# Side-chain swaps in an antibody Fv against bacterial MutT

The target, the bacterial DNA mismatch repair protein MutT: MEFRQTQNNTVQYAAAGGVVVRGGRVLVLRRPSKGEVRLPKGHIEPGESPDETALRETEEESGYGAADIESALGSQMVEFDHKGKHYIRTEHYFLMSLPDTPEVNTPRGEDQFLPDWLPWEEALSQLTFEAEREWVRRARRVIG

The starting Fv, with heavy and light chains each numbered sequentially: VH: EVQLVESGGGLIQPGGSLRLSCVVSGFTFSFYQMSWIRQAPGKGLEWVSVIRSSGRTYYADSVKGRFTISRDSSQNTLYLQMNSLRAEDTAVYYCARAFVLNGAWGQGTLVTVSS VL: DIQMTQSPSPLSASVGDRVTITCQASQDIIVVVNWYQQKPGKAPKLLIHDASKLEAGVPSRFSGSGSGTDFTFTISSLQPEDIATYYCQQLVRLKYTFGGGTKVEIK

Backbone model:
């Protein structure tokens, strides 16, 4: 995990994730312990590019490997405060697809995510965070 | 450091075949989608082909049926098999990652198709 | 397929001039456009991704803007080392097409 700290107690890092589609449905990750519904995402590791991270984090968090990237969706900068520090995160997202018979492995992440496949409108209504809802809207626009 | 090194270009007669190689290092090859892009002398950039992480392949209409993109992850090598070559295939061929954030392209390898 | 129409081509300007290159997509590509610089005999170099985001080490005189279908690349004050051909590329839909290129020359 790569972090950059500045003079103003600001931490900068980068993350990448995906809007994964299959059969007209969107992959979401339910996190019962926090009551959250998320898209696949994680920190960009040293030596990774954002597309590699999106694929790796999708497999780690959902168990679905061998996804394809269909489109870039761009990047956004998200700022937030946590425990007395200011964070600036650059997020890169991709429209991703799975084959008809996807490879399914045991998820390797420490978070206990439960993958689910939702129609577009249900994904938009159930995703916890507005930033992730925006990524889904972009994906729909690209497909559209 | 990400490196991509193309090879296999040369002079070939129309109708001939040639196989280009791109040896990559500095990233996990099996996760990346890889592209071939070409540039005819004095002309612009033309996307030629992509291979997806899943192994699915796609081609420009001008080369479909004649070119085959493939890879060997154990050798960290991307290939472009070019068959039934035509004069209009004359170009410098570059390999690149399909979704470029770090900006890495190879140096290119020249293919000349001439009688 | 998405066509990328790039203009002008070619473009002549003096050192110190503001240079503006445009790229028009045939369909909505949100902001998913790259801009490349290519010098003779060299591979293209990525300058800008996502329409406006400068790559590390790229001088601040380079900038980009736009969304939807209309995109602009600008060199605020042309330098002799900026003589090159510039290309846009969309990354939304196969076949990830390039614009036709703009050769920037010194008058």

All structures and outcomes here were computed, with no binding measurements behind them.

## Tryptophan in place of heavy Asn102; asparagine, lysine and methionine in place of light Asp28, Asp50 and Leu91

Heavy Asn102 had no steady contact. Light Asp28 paired with the target's Arg141, Asp50 lay against Gly74 and hydrogen-bonded to Ser75, and Leu91 bonded backbone to backbone with Ala72. Together the swaps were predicted to be very harmful. No reliable pose emerged, so the cause was unclear, though removing both acids near the target's arginines was a plausible contributor.

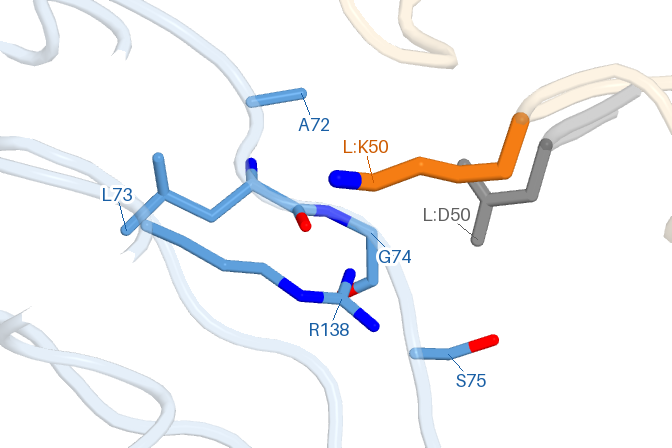
Lysine (orange) in place of light Asp50 (gray), laid onto the earlier pose, with the target's Gly74, Ser75 and Arg138 in blue. Each close-up shows one of several predicted models, with close polar atoms joined by dashes; the description keeps to bonds found in a majority of the models.

## Glutamate in place of light Asp50

This design changed only the aspartate that gripped the target's Gly74 and Ser75. The swap was predicted to be harmless, without being a gain, so the starting design stayed. Glutamate kept the bonds to Ser75, suggesting room for a longer acid, although heavy Phe99 lost contact with the target's Ala72.

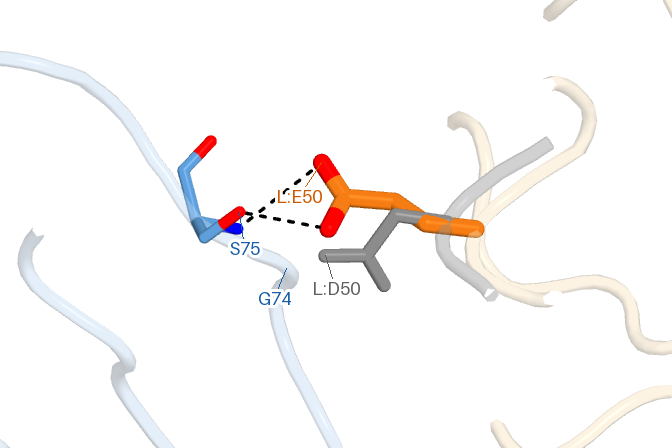
Glutamate in place of light Asp50, beside the target's Gly74 and Ser75.

## Tyrosine, threonine and aspartate in place of heavy Phe31, Ser54 and Ala98

Heavy Phe31 rested on the target's Glu52, Ser54 hydrogen-bonded to Asp68, and Ala98 had no regular partner. The combination was expected to hurt. Tyrosine kept the Glu52 contact, and threonine held Asp68, though without the backbone bond. The new aspartate grazed the target's Asp51, making charge repulsion my first suspect.

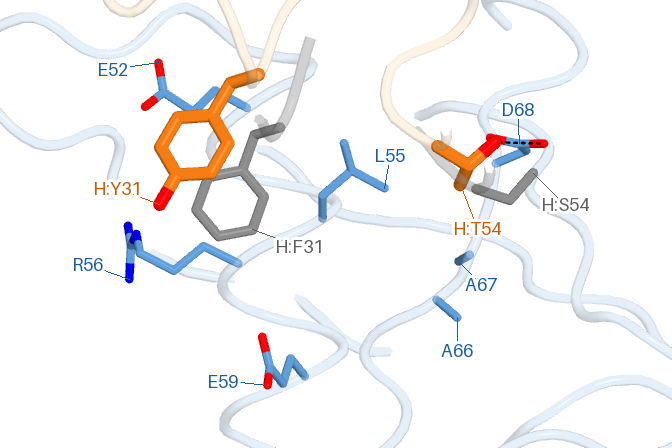
Tyrosine and threonine in place of heavy Phe31 and Ser54, with the target's Glu52 and Asp68.

## Leucine, tyrosine, asparagine and lysine in place of heavy Phe31, Arg52, Ser54 and Arg56

Heavy Phe31 touched the target's Glu52. The other three converged on Asp68, with both arginines also forming salt bridges to Glu70. These swaps were predicted to do serious harm, and the complex could not be placed with confidence. Giving up both arginines at an acidic strand probably mattered, since lysine keeps the charge but offers fewer hydrogen bonds.

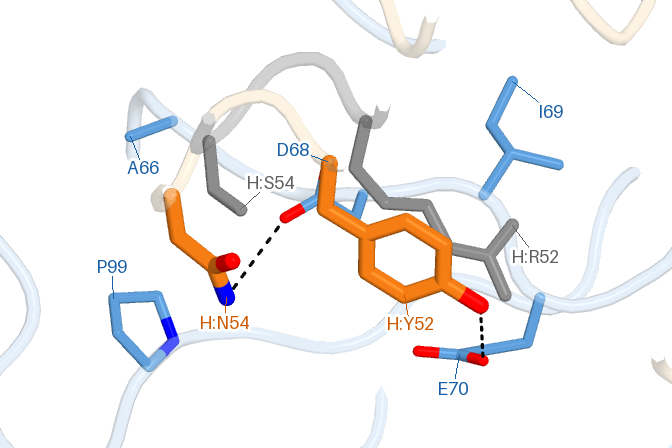
Tyrosine and asparagine in place of heavy Arg52 and Ser54, near the target's Asp68 and Glu70.

## Asparagine and valine in place of heavy Ser53 and Phe99; histidine in place of light Val92

Heavy Ser53 only brushed the target, whereas Phe99 nestled among its Asp51, Ile69, Ser71, Ala72 and Phe94. Light Val92 touched Val142 and bonded through its backbone to Ser71. The trio was predicted to be harmful. Asparagine found bonds to the target's Ala67 and Asp68, and histidine to Val142, but valine reached only Asp51 and the light Asp28 salt bridge disappeared. The vacated, largely hydrophobic pocket likely outweighed the new bonds.

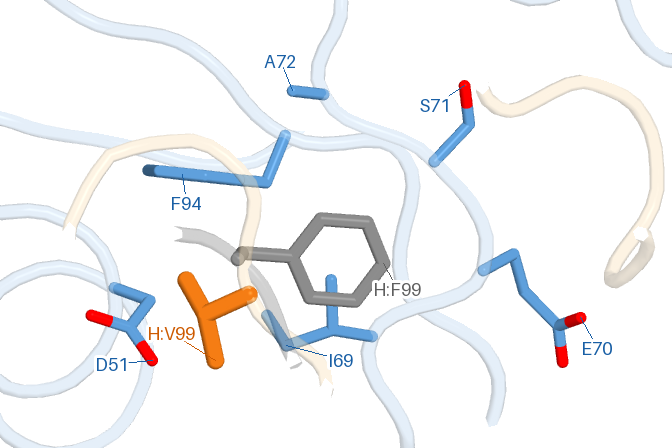
Valine in place of heavy Phe99, with the target's Asp51, Ile69, Ala72 and Phe94.

## Lysine and leucine in place of heavy Tyr32 and Gln33; tryptophan in place of light Val32

Heavy Tyr32 hydrogen-bonded to the target's Ser49 and Glu52, and Gln33 to the Ile69 backbone. Light Val32 sat against Ala72 and Leu73. This design was expected to hurt binding badly. With no dependable pose, I could only guess that tryptophan crowded the target's strand or that leucine left a polar group unpaired.

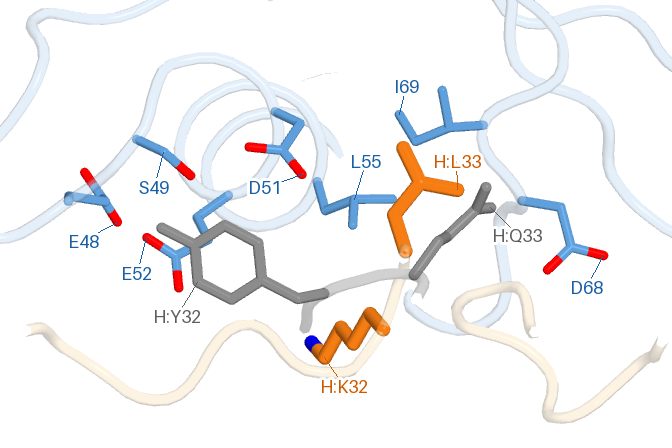
Lysine and leucine in place of heavy Tyr32 and Gln33, near the target's Ser49, Glu52 and Ile69.

## Tyrosine and glycine in place of heavy Phe27 and Phe99; serine and glutamate in place of light Asp28 and Asp50

Heavy Phe27 made no lasting contact, while Phe99 filled the pocket by the target's Ile69 and Phe94. Light Asp28 held Arg141, and Asp50 held Ser75. The predicted harm was large. Glycine emptied the pocket and serine lost the salt bridge, which a few new contacts elsewhere apparently could not offset. Tyrosine just reached the target's Pro46, and glutamate, already tolerated alone, kept its bonds.

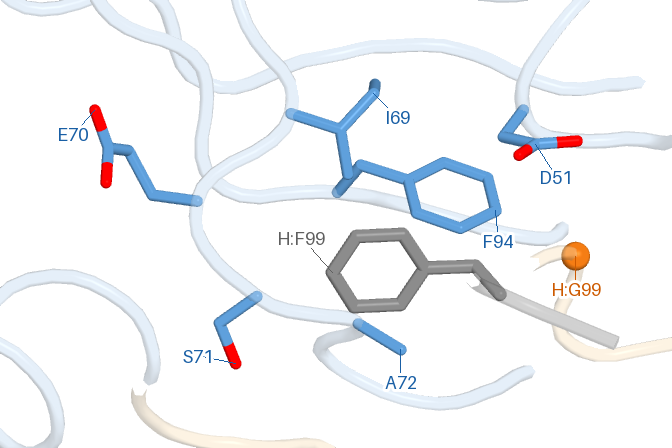
Glycine in place of heavy Phe99, facing the target's Ile69, Ala72 and Phe94.

## Threonine in place of heavy Ser54; leucine and glutamine in place of light Ile30 and Val31

Heavy Ser54 bonded to the target's Asp68. Light Ile30 lay against Leu73, Arg138 and Arg141, and Val31 skimmed Arg138. The swaps were predicted to be helpful, and all three were carried forward as the best design so far. Threonine kept serine's bonds and added packing against the target's Ala66 and Asp68, while neighboring heavy Ser53 gained bonds to Ala67 and Asp68. Leucine extended its reach to Val142, and glutamine stayed peripheral. A closer fit at both sites was the likely explanation, though no single swap could be credited.

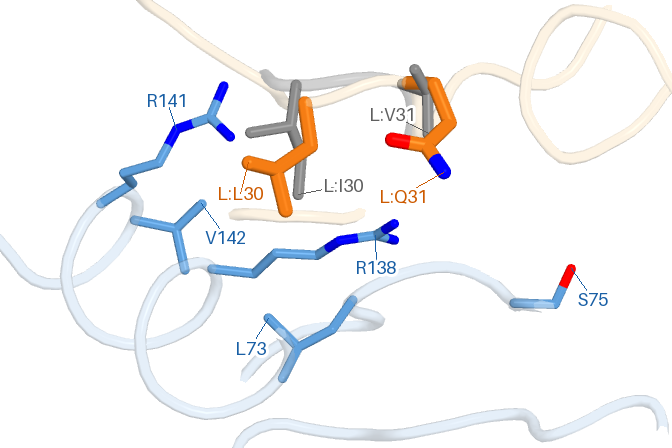
Leucine and glutamine in place of light Ile30 and Val31, with the target's Leu73, Arg138, Arg141 and Val142.

## Phenylalanine and threonine in place of heavy Tyr32 and Val100; arginine and glycine in place of light Val92 and Arg93

Heavy Tyr32 and Val100 both met the target's Ser49, with the tyrosine also bonding to Glu52. Light Val92 and Arg93 both engaged Val142. Against the best design so far, this set was expected to hurt considerably. The pose became too uncertain to interpret, though the light swaps would have brought an arginine near an arginine-rich target helix and perhaps loosened their own loop.

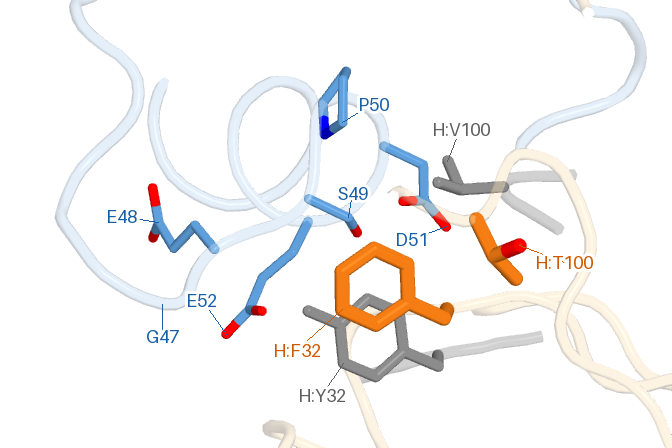
Phenylalanine and threonine in place of heavy Tyr32 and Val100, laid onto the earlier pose near the target's Ser49 and Glu52.

## Alanine in place of heavy Tyr32

Here the only change removed the ring that covered the target's Ser49, Asp51 and Glu52 and hydrogen-bonded to Ser49 and Glu52. It was expected to help, and this became the best design so far. Alanine hardly touched Glu52, but its neighbors gained: heavy Phe31 reached the target's Arg56, Gln33 bonded to Asp51, and Arg97 to the Gly47 backbone. Although heavy Ser53 and Thr54 each lost a bond to Asp68, the tyrosine had probably been keeping the surrounding loops from settling in. A well-connected residue was not necessarily a useful one.

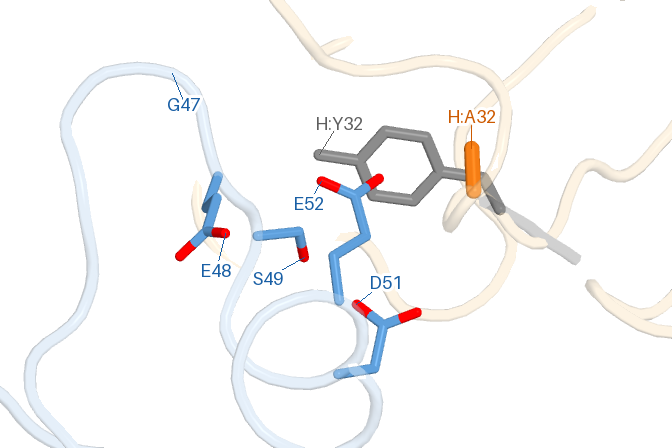
Alanine in place of heavy Tyr32, beside the target's Ser49, Asp51 and Glu52.

## Isoleucine and tyrosine in place of heavy Thr54 and Arg97; threonine in place of light Leu30

Heavy Thr54 bonded to the target's Asp68, and Arg97 to Gly47 and, by a salt bridge, Glu52. Light Leu30 spanned Leu73, Arg138, Arg141 and Val142. The three swaps were predicted to be severely harmful. Isoleucine packed but had no hydroxyl for Asp68, tyrosine found no steady partner, and threonine retained only Arg141. Any of these losses could have contributed.

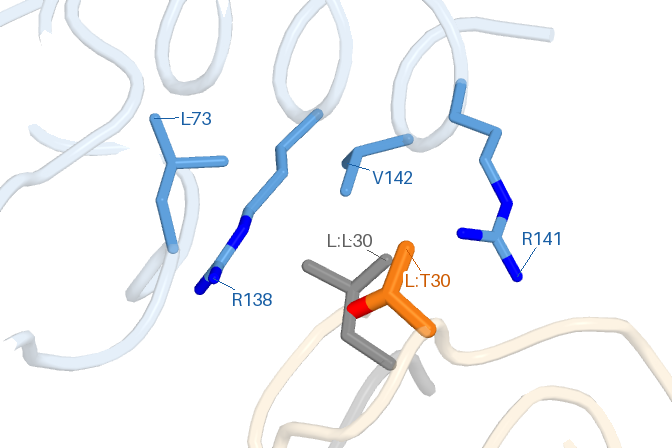
Threonine in place of light Leu30, with the target's Leu73, Arg138, Arg141 and Val142.

## Tryptophan in place of heavy Leu101

Heavy Leu101 leaned on the target's Pro50 and His92. Enlarging it was predicted to make little difference, and leucine stayed. Tryptophan kept Pro50 but lost His92, so the extra bulk apparently found nothing more to fill.

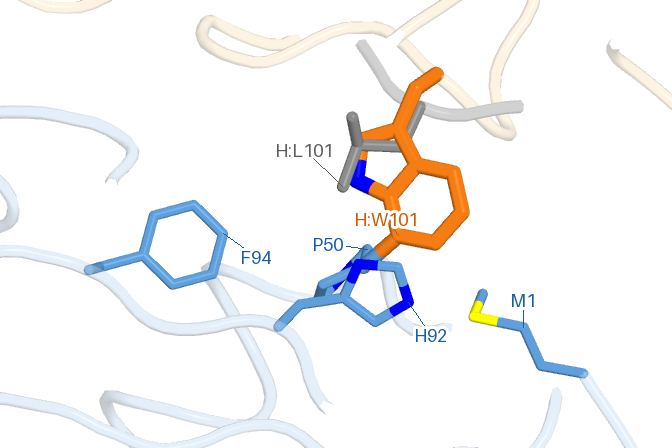
Tryptophan in place of heavy Leu101, near the target's Pro50 and His92.

## Isoleucine in place of heavy Gln33; phenylalanine, isoleucine and glycine in place of light Leu30, Val92 and Tyr96

Heavy Gln33 bonded to the target's Asp51 and touched Ile69. Light Leu30 and Val92 shared Val142, and Tyr96 bonded to the Glu70 backbone. This design was expected to hurt a great deal. Light Ile92 behaved like valine, but heavy Ile33 lost the Asp51 bond, phenylalanine let go of Leu73 and Val142, and glycine touched nothing steadily. Weakening several anchors at once was the probable cause.

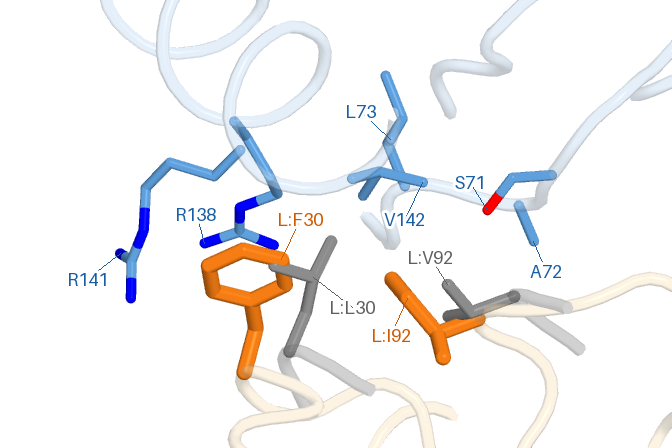
Phenylalanine and isoleucine in place of light Leu30 and Val92, with the target's Leu73, Arg141 and Val142.

## Tryptophan in place of heavy Phe31

Heavy Phe31 now lay on a target helix at Glu52 and Arg56. The larger ring was predicted to be harmless but no better, and it was not kept. It added Leu55 and Glu59, yet heavy Arg52 lost its salt bridge to the target's Glu70 and light Lys53 a bond to Ser75. The gains and losses may have cancelled.

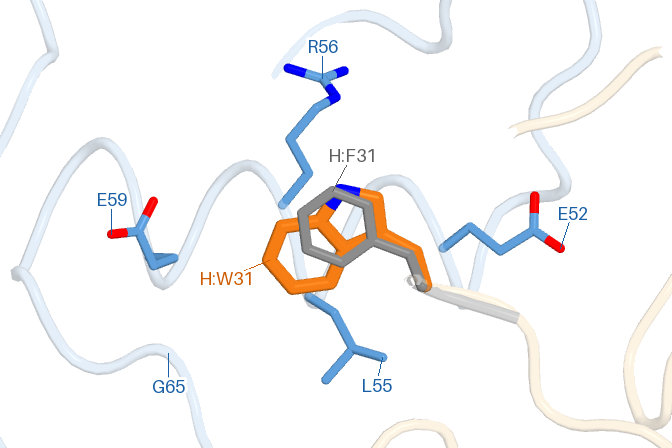
Tryptophan in place of heavy Phe31, along the target's Glu52, Leu55, Arg56 and Glu59.

## Aspartate in place of heavy Arg52; asparagine and serine in place of light Asp50 and Tyr96

Heavy Arg52 engaged the target's Asp68, Ile69 and Glu70. Light Asp50 held Gly74 and Ser75, and Tyr96 the Glu70 backbone. The prediction was that these swaps would hurt. Aspartate put like charge beside Asp68, asparagine kept only a bond to Ser75, and serine fell short of the target. Light Lys53 and Leu91 also lost their bonds, suggesting a looser hold along the whole strand.

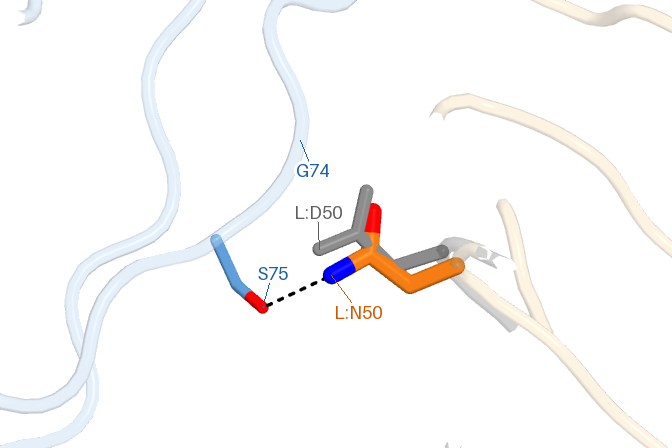
Asparagine in place of light Asp50, beside the target's Gly74 and Ser75.

## Asparagine, tyrosine, serine and isoleucine in place of heavy Thr28, Phe31, Val100 and Leu101

Neither heavy Thr28 nor Val100 had a steady contact by this point. Phe31 touched the target's Glu52 and Arg56, and Leu101 its Pro50 and His92. The set was expected to help, and all four swaps entered the best design so far. Tyrosine added packing on Leu55 and a hydrogen bond to Glu59, while heavy Arg52 gained a salt bridge to Asp68. Isoleucine matched leucine's contacts, serine grazed Ser49, and asparagine stayed clear.

The tyrosine hydroxyl was an attractive but untested explanation. That same swap had missed Glu59 in an earlier design, which still carried heavy Tyr32, so its value may have depended on its neighbors.

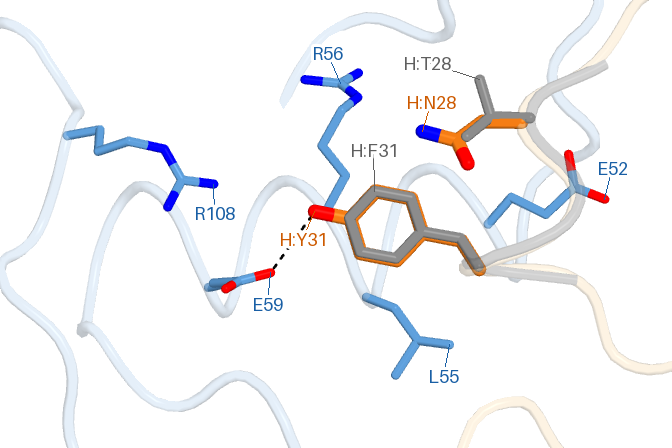
Asparagine and tyrosine in place of heavy Thr28 and Phe31, with the target's Glu52, Leu55, Arg56 and Glu59.

## Lysine and methionine in place of heavy Gly26 and Arg56; isoleucine in place of light Val32

Heavy Gly26 brushed the target's Gly47, Arg56 paired with Asp68, and light Val32 touched Ala72 and Leu73. These changes were predicted to be harmful. Lysine found no partner, and isoleucine kept valine's contacts, though light Leu30 slipped off Leu73. Methionine could not pair with Asp68, and heavy Arg52 lost its bridge there too, which seemed the likeliest cost.

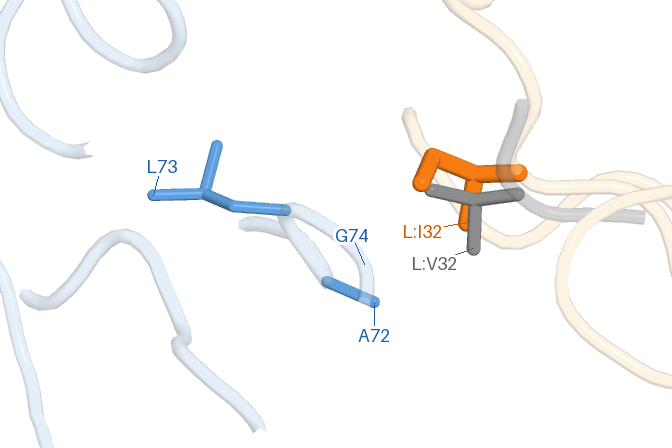
Isoleucine in place of light Val32, against the target's Ala72 and Leu73.

## The resulting design and what MutT asks of a binder

The best design overall carried heavy Asn28, Tyr31, Ala32, Thr54, Ser100 and Ile101 with light Leu30 and Gln31. It was predicted to bind far better than the start, with a confidently modelled interface.

Its sequences: VH: EVQLVESGGGLIQPGGSLRLSCVVSGFNFSYAQMSWIRQAPGKGLEWVSVIRSTGRTYYADSVKGRFTISRDSSQNTLYLQMNSLRAEDTAVYYCARAFSINGAWGQGTLVTVSS VL: DIQMTQSPSPLSASVGDRVTITCQASQDILQVVNWYQQKPGKAPKLLIHDASKLEAGVPSRFSGSGSGTDFTFTISSLQPEDIATYYCQQLVRLKYTFGGGTKVEIK

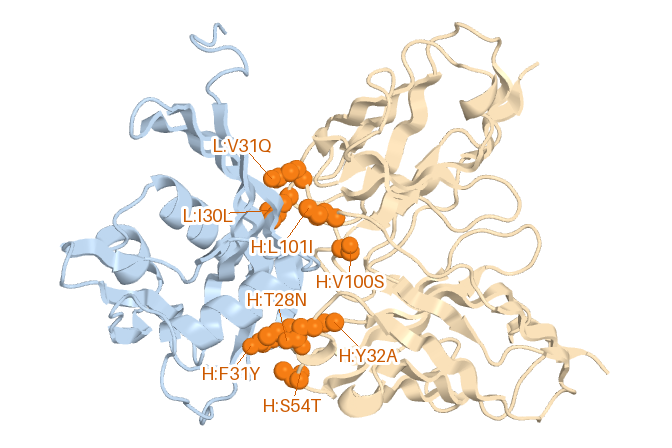
The final complex, with the target pale blue, the binder pale orange and the changed side chains as orange spheres.

The predictions favored meeting the target's acids with positive charge and hydrogen-bond donors: heavy Arg52, Arg56 and Thr54 at Asp68, Arg97 at Glu52, and Gln33 at Asp51. They favored a large ring at heavy 99 for the pocket by the target's Ile69 and Phe94, and an aromatic at heavy 31 along the helix bearing Glu59. The clearest single preference was for small alanine over tyrosine at heavy 32.

On the light chain, they favored leucine at 30 against the target's Leu73 and Val142, an acid at 28 for Arg141 and at 50 for Ser75, and tyrosine at 96 for the Glu70 backbone. Extra bulk at heavy 31 or 101 brought no predicted gain. Designs that shrank heavy Phe99, removed the arginines or placed acids beside the target's Asp51 or Asp68 were all expected to bind less well, though each of those changes came with other swaps.